# Reading the interface of an All7131 minibinder

A tyrosine, with its broad ring and hydrogen-bonding hydroxyl, sits on a strand of the All7131 protein from Nostocales. The surface around it was the target for a 76-residue minibinder, varied here by one or two substitutions at a time. All structures and outcomes were computed rather than measured, with each change judged by how a prediction model rated the interface.

Target sequence: MRSLPEPVDKSVQPSQQEVQEILQQLREIPCTPQFRLNGEIQRTVKRYWENVPGAIAYLKEAVRTWKGVKSPEAVFVAACREGRKPEVQQAKSGAIAWFEWARQKRIVIAMSGEVVYTADGEAVALAEMMRRYPVGE

Starting binder sequence: SEKDEEYLAFVESLIAFIELKKRRGLDVPRAIRYARNVLRANREKFLEASPSVQREVIRKLRKYGLENVVFPNEPQ

Structure prediction before any mutation:
Amino acid sequence: MRSLPEPVDKSVQPSQQEVQEILQQLREIPCTPQFRLNGEIQRTVKRYWENVPGAIAYLKEAVRTWKGVKSPEAVFVAACREGRKPEVQQAKSGAIAWFEWARQKRIVIAMSGEVVYTADGEAVALAEMMRRYPVGE
Amino acid sequence: SEKDEEYLAFVESLIAFIELKKRRGLDVPRAIRYARNVLRANREKFLEASPSVQREVIRKLRKYGLENVVFPNEPQ
Repeated sequence: MRSLPEPVDKSVQPSQQEVQEILQQLREIPCTPQFRLNGEIQRTVKRYWENVPGAIAYLKEAVRTWKGVKSPEAVFVAACREGRKPEVQQAKSGAIAWFEWARQKRIVIAMSGEVVYTADGEAVALAEMMRRYPVGE
Repeated sequence: SEKDEEYLAFVESLIAFIELKKRRGLDVPRAIRYARNVLRANREKFLEASPSVQREVIRKLRKYGLENVVFPNEPQ
């Protein structure tokens, strides 16, 4: 029985300048206790580069909404490893992809918030239109 | 900002709809009325946009006489 191939490294490698810009953003988040920049953080940023913007947003939401964030570094690292995003941003990414597809198909002409507009002049809830016209059909 | 980008893209989508009707020789006045109603329904998003985006939106809308619809105190 042949084993599965090793996972392929999937990260785009950032430049050192890009990494430093991210470290500066992390330092500016108003965490209590303050976010500490160390070698683990630098390695995490490089290794999970594509997840870093979402993880920053996730940490910002946690700092704002949780009863206390005792280890902002641990929250950031976990968010990077798991690809965590604020719930709103995750739903928004899917809605944008749907809208781009639906616009190409001429199902809709414009989107504003949670409403889409059809060529026939209807204002329809985004969620309803996504149910009516699933991508890939 | 993200809100500014979304609002500008929304306005550009309405302009593109009018431009498509114009290029195809279709009912442009109807497309303009439709865009006006949609812009009116979203007037608050204009007010939330940054001053630079507000100026850009007004400039784009002027091409079709739509710039007055974003003012907050206009009649329906």

## 1. L20D

L20D, in the binder's first helix, greatly increased predicted affinity. The starting design could not be placed reliably on the target, whereas the variant docked with D20 forming a salt bridge to R106 in a target loop. Leucine cannot pair with a positive charge, which probably explains the gain. This became the best design so far.

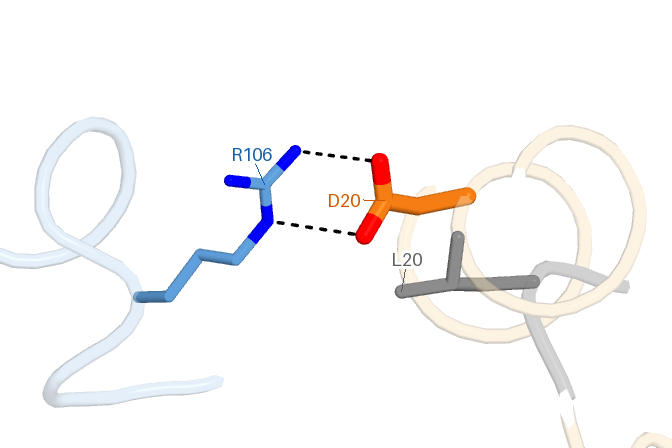
L20D beside target R106, with the old side chain gray, the new one orange and the target residue blue. In every panel, a dashed line is a polar contact in that particular model; the description keeps to bonds found in a majority of the models.

## 2. N42V

With N42V in the second helix, the design ranked far lower. Binder N42 had hydrogen-bonded to target strand residues S112 and Y117. Valine has no polar group to do the same, a likely reason the variant found no convincing placement.

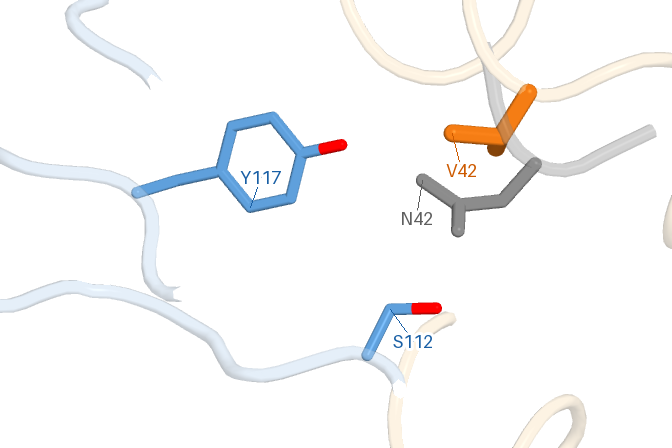
N42V with target S112 and Y117.

## 3. R24D

R24D, in the first helix, was predicted to be very harmful. Binder R24 had rested against target R106 despite their shared charge. The shorter aspartate only grazed it, while binder R23 now brought its own positive charge close. Arginine's packing may have been worth more than its repulsion cost.

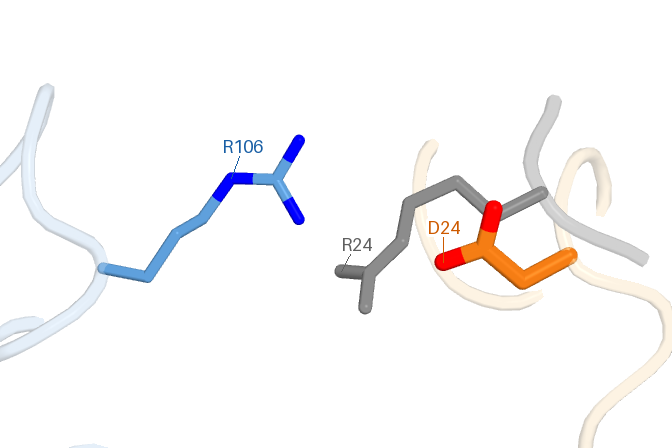
R24D with target R106.

## 4. R24H and Y34F

Combining R24H with Y34F decreased predicted affinity. Histidine kept little of arginine's contact with target R106. In the second helix, binder Y34 had lain against target I109 and G121 and hydrogen-bonded to the T118 backbone. Phenylalanine touched those residues and A119 but lacked the hydroxyl for that bond. Either loss could have mattered.

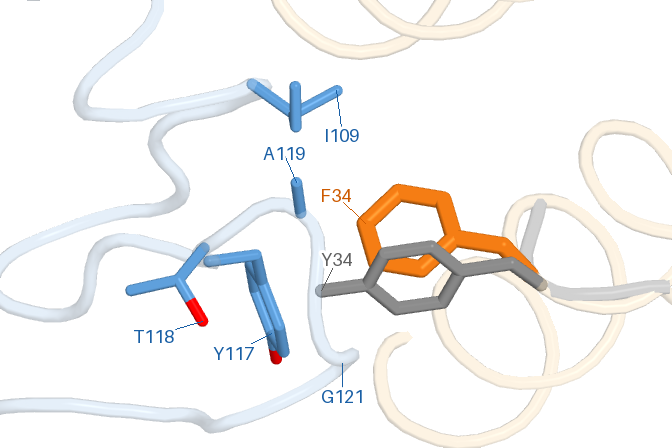
Y34F with target I109, Y117, T118, A119 and G121, the old binder laid onto the new pose.

## 5. K60E and P72I

The variant carrying K60E in the third helix and P72I in a loop ranked far lower. Neither position touched the target consistently, before or after, so the contacts do not explain the drop.

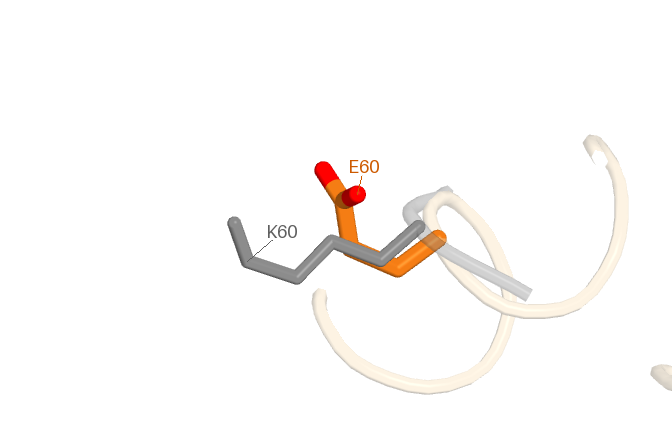
K60E, with no target residue near enough to draw.

## 6. F10M and F17L

Predicted affinity fell sharply with F10M and F17L, both in the first helix. Binder F10 had covered target A110 and S112, and F17 had leaned on target I109. The variant had no dependable docking arrangement. Flat rings may suit this strand better than aliphatic chains, though neither substitution was tested alone.

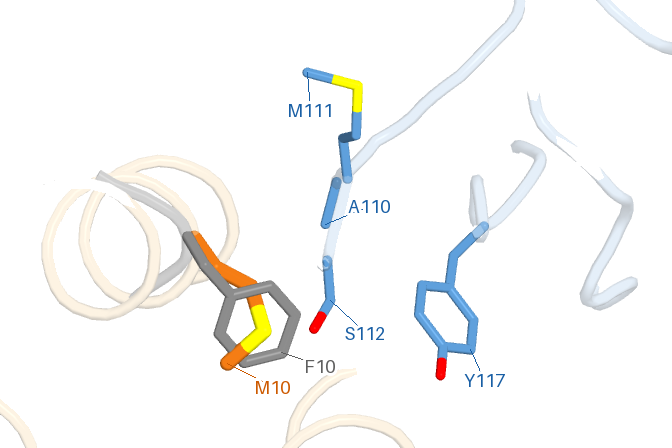
F10M overlaid on the earlier pose, with target A110, M111, S112 and Y117.

## 7. A16K

A16K, also in the first helix, was predicted to be harmful. Alanine had only brushed R103 on a target helix. Lysine put a positive charge beside that arginine, making repulsion a plausible cause.

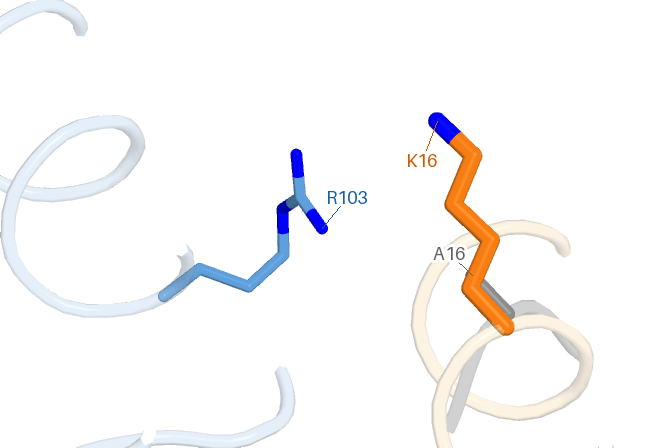
A16K with target R103.

## 8. E6H and K45E

Together, E6H and K45E ranked far below the best design so far. Binder E6, in the first helix, had formed a salt bridge with target K92, while K45, in the second, had hydrogen-bonded to target S112. With one charge removed and the other reversed, the binder's position became uncertain.

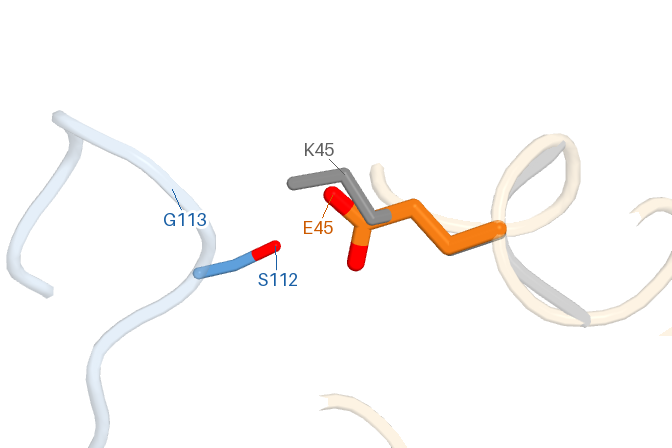
K45E overlaid on the earlier pose, with target S112 and G113.

## 9. F10R and S13H

F10R with S13H caused a large decrease in predicted affinity. Both original first-helix residues had nestled against target A110, and no clear binding geometry survived their replacement. Charge at position 10, bulk at position 13, or both may have disrupted a close fit.

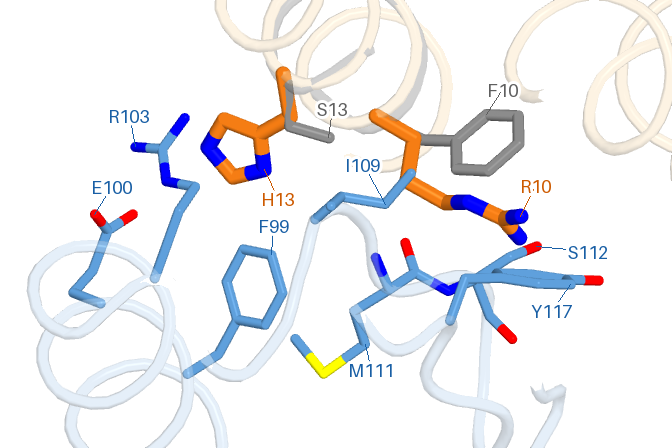
F10R and S13H overlaid on the earlier pose, with target F99, E100, R103, I109, M111, S112 and Y117.

## 10. N42M

N42M was predicted to be strongly harmful. Methionine could not reproduce asparagine's hydrogen bonds to target S112 and Y117, and the docking became unreliable. A long, flexible nonpolar chain thus fared like the short, branched valine, suggesting that this spot needed polarity.

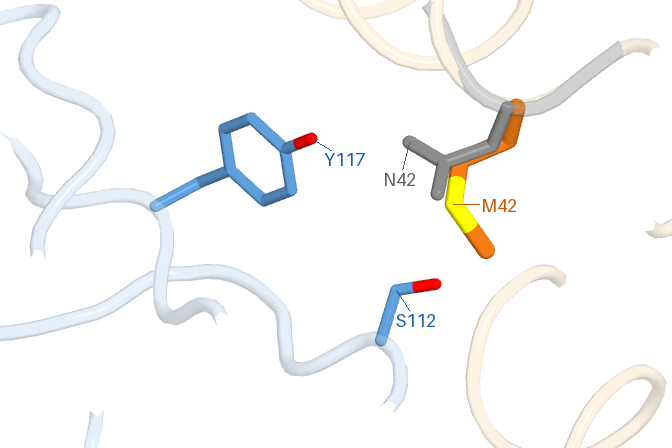
N42M overlaid on the earlier pose, with target S112 and Y117.

## 11. K45L

The K45L variant ranked lower. The binder still docked, but leucine scarcely reached target S112, where lysine had made a hydrogen bond. That bond seemed useful, though not essential for positioning.

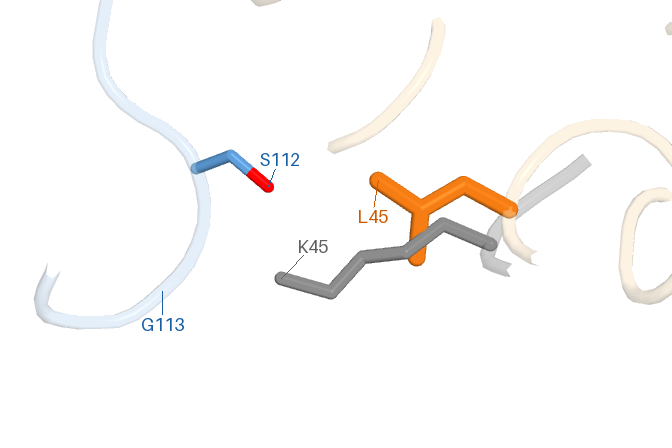
K45L with target S112 and G113.

## 12. R24E and N42Q

Pairing R24E with N42Q greatly decreased predicted affinity. Binder E24 replaced a like-charge contact with a salt bridge to target R106, but binder D20 lost its own bridge to that arginine. Q42 kept asparagine's hydrogen bonds to target S112 and Y117 and added packing against both, while binder F10 also reached Y117.

Losing the D20 pairing may have outweighed these additions, although a cost from the longer glutamine could not be excluded.

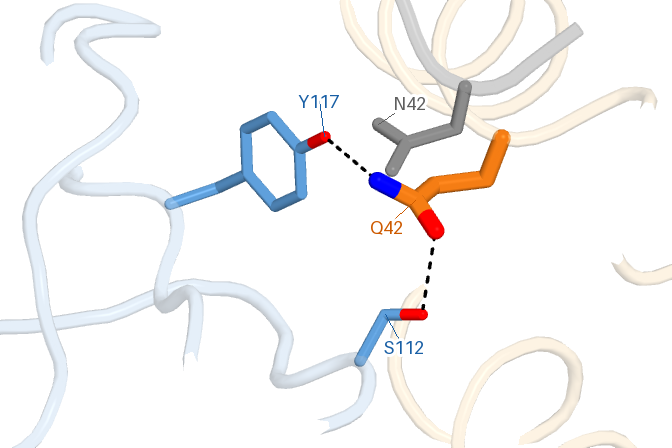
N42Q with target S112 and Y117.

## 13. S13T

S13T ranked far lower. Serine had sat against target A110, and with threonine the binder had no well-defined placement. Threonine adds just a methyl group, so the space was probably tight, a reading consistent with the earlier variant containing S13H.

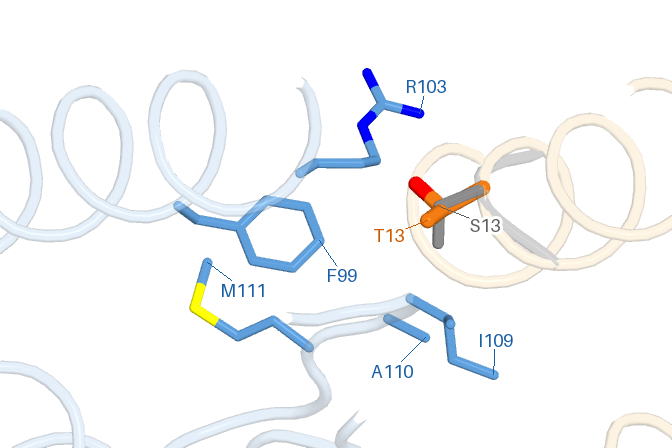
S13T overlaid on the earlier pose, with target F99, R103, I109, A110 and M111.

## 14. E6I and K45L

The combination of E6I and K45L was predicted to be very harmful. It removed the groups that had bridged to target K92 and hydrogen-bonded to target S112, leaving no trustworthy model of the complex. K45L alone had cost less and still docked, which pointed to an added penalty for replacing binder E6.

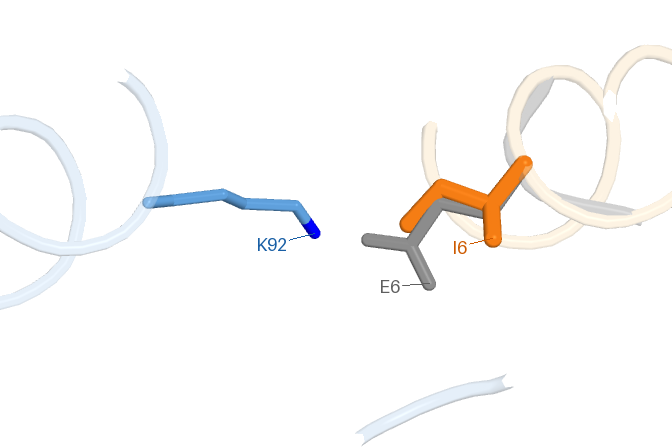
E6I overlaid on the earlier pose, with target K92.

## 15. F10T and A16E

Predicted affinity dropped steeply with F10T and A16E. The binder lost its ring over target A110 and S112, and its docking was left unresolved. Glutamate might have attracted target R103, which alanine had hardly touched, but no benefit was evident. Every variant replacing F10 had fared badly, though always alongside another substitution.

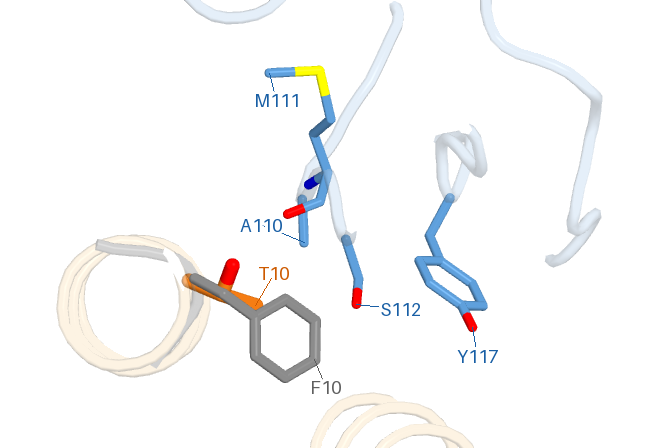
F10T overlaid on the earlier pose, with target A110, M111, S112 and Y117.

## 16. A9Y and F17Y

A9Y and F17Y, both in the first helix, together increased predicted affinity. Where alanine had made no lasting contact, Y9 reached a target helix, packing against F99 and hydrogen-bonding to E100. Binder Y17 preserved phenylalanine's contact with target I109.

Nearby, binder S13 gained contact with target F99, and binder L14 with target I109. Binder Y34 left target I109, G121 and the T118 backbone for D120. The added reach of Y9 was a plausible explanation, but the substitutions were not separated. Both joined L20D in the best design so far.

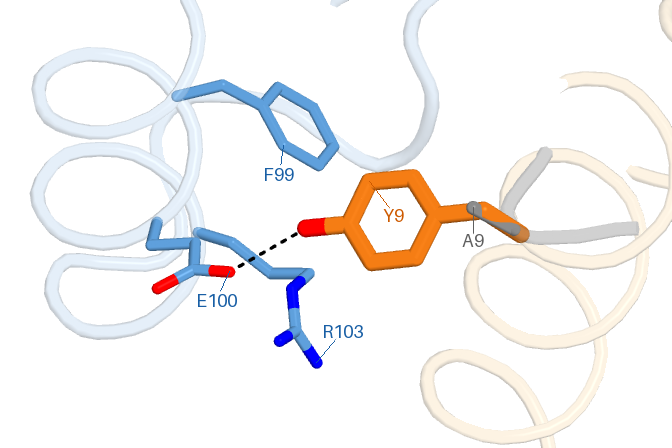
A9Y with target F99, E100 and R103.

## 17. D20T

On this new background, D20T ranked far lower. The salt bridge to target R106 disappeared, and threonine made no persistent contact in its place. As with the original leucine, a neutral side chain appeared to be a poor stand-in for aspartate, which was retained.

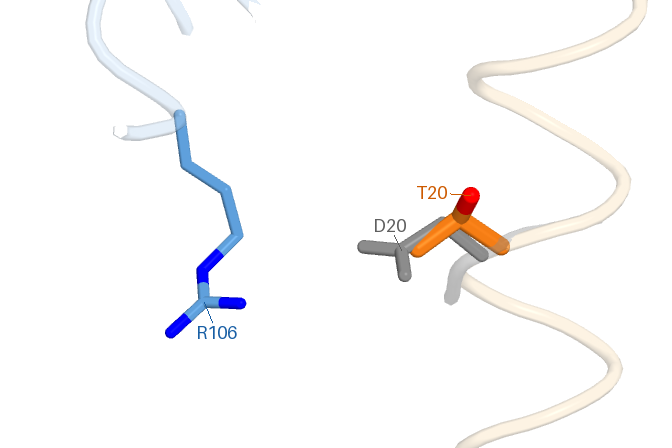
D20T with target R106.

## 18. Y34I

Y34I was predicted to be helpful and was kept. Isoleucine lay against target D120, as tyrosine had, so the new contacts arose elsewhere. Binder R30 formed a salt bridge with target D120, binder Y17 hydrogen-bonded to the target's A119 backbone, and binder F10 met target Y117. The smaller side chain may have let these neighbours settle closer.

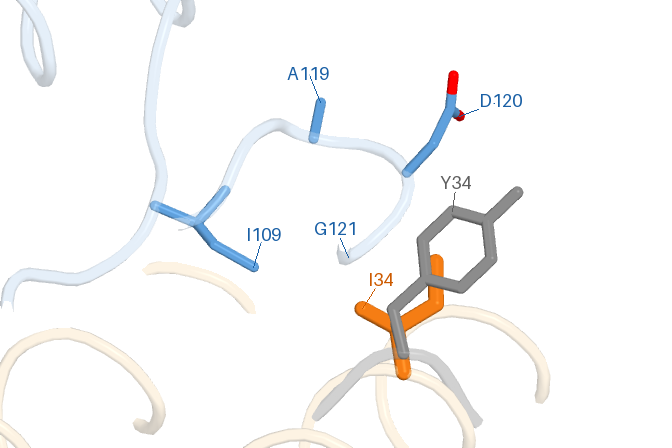
Y34I with target I109, A119, D120 and G121.

## The final design

The best design overall carried A9Y, F17Y, L20D and Y34I. It ranked far higher than the start and had a confidently predicted interface.

Final binder sequence: SEKDEEYLYFVESLIAYIEDKKRRGLDVPRAIRIARNVLRANREKFLEASPSVQREVIRKLRKYGLENVVFPNEPQ

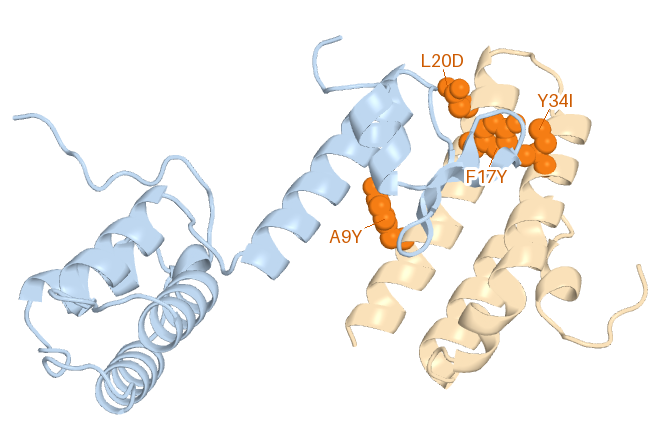
The final complex, with the target pale blue, the binder pale orange and side chains that differ from the start as orange spheres.

## What this target wants from a binder

The predictions favored a first helix with acidic residues flanking an aromatic middle. Aspartate at binder position 20, facing target R106, had the clearest support, while binder E2 and E6 paired with target K92. Between them, binder Y9, F10, L14 and Y17 covered the target surface around F99, I109 and A110, with a small serine preferred at position 13.

On the second helix, the predictions favored asparagine at 42 and lysine at 45 for hydrogen bonding around target S112, and isoleucine over tyrosine at 34. Binder R30 paired with target D120 and binder V38 rested on target Y117, though neither was varied.

The changes to avoid, by these predictions, were neutral residues at binder position 20, nonpolar ones at 42 or 45, extra bulk at 13 and a positive charge at 16. Replacing F10 also looked risky, as did making R24 acidic merely because it faced a target arginine.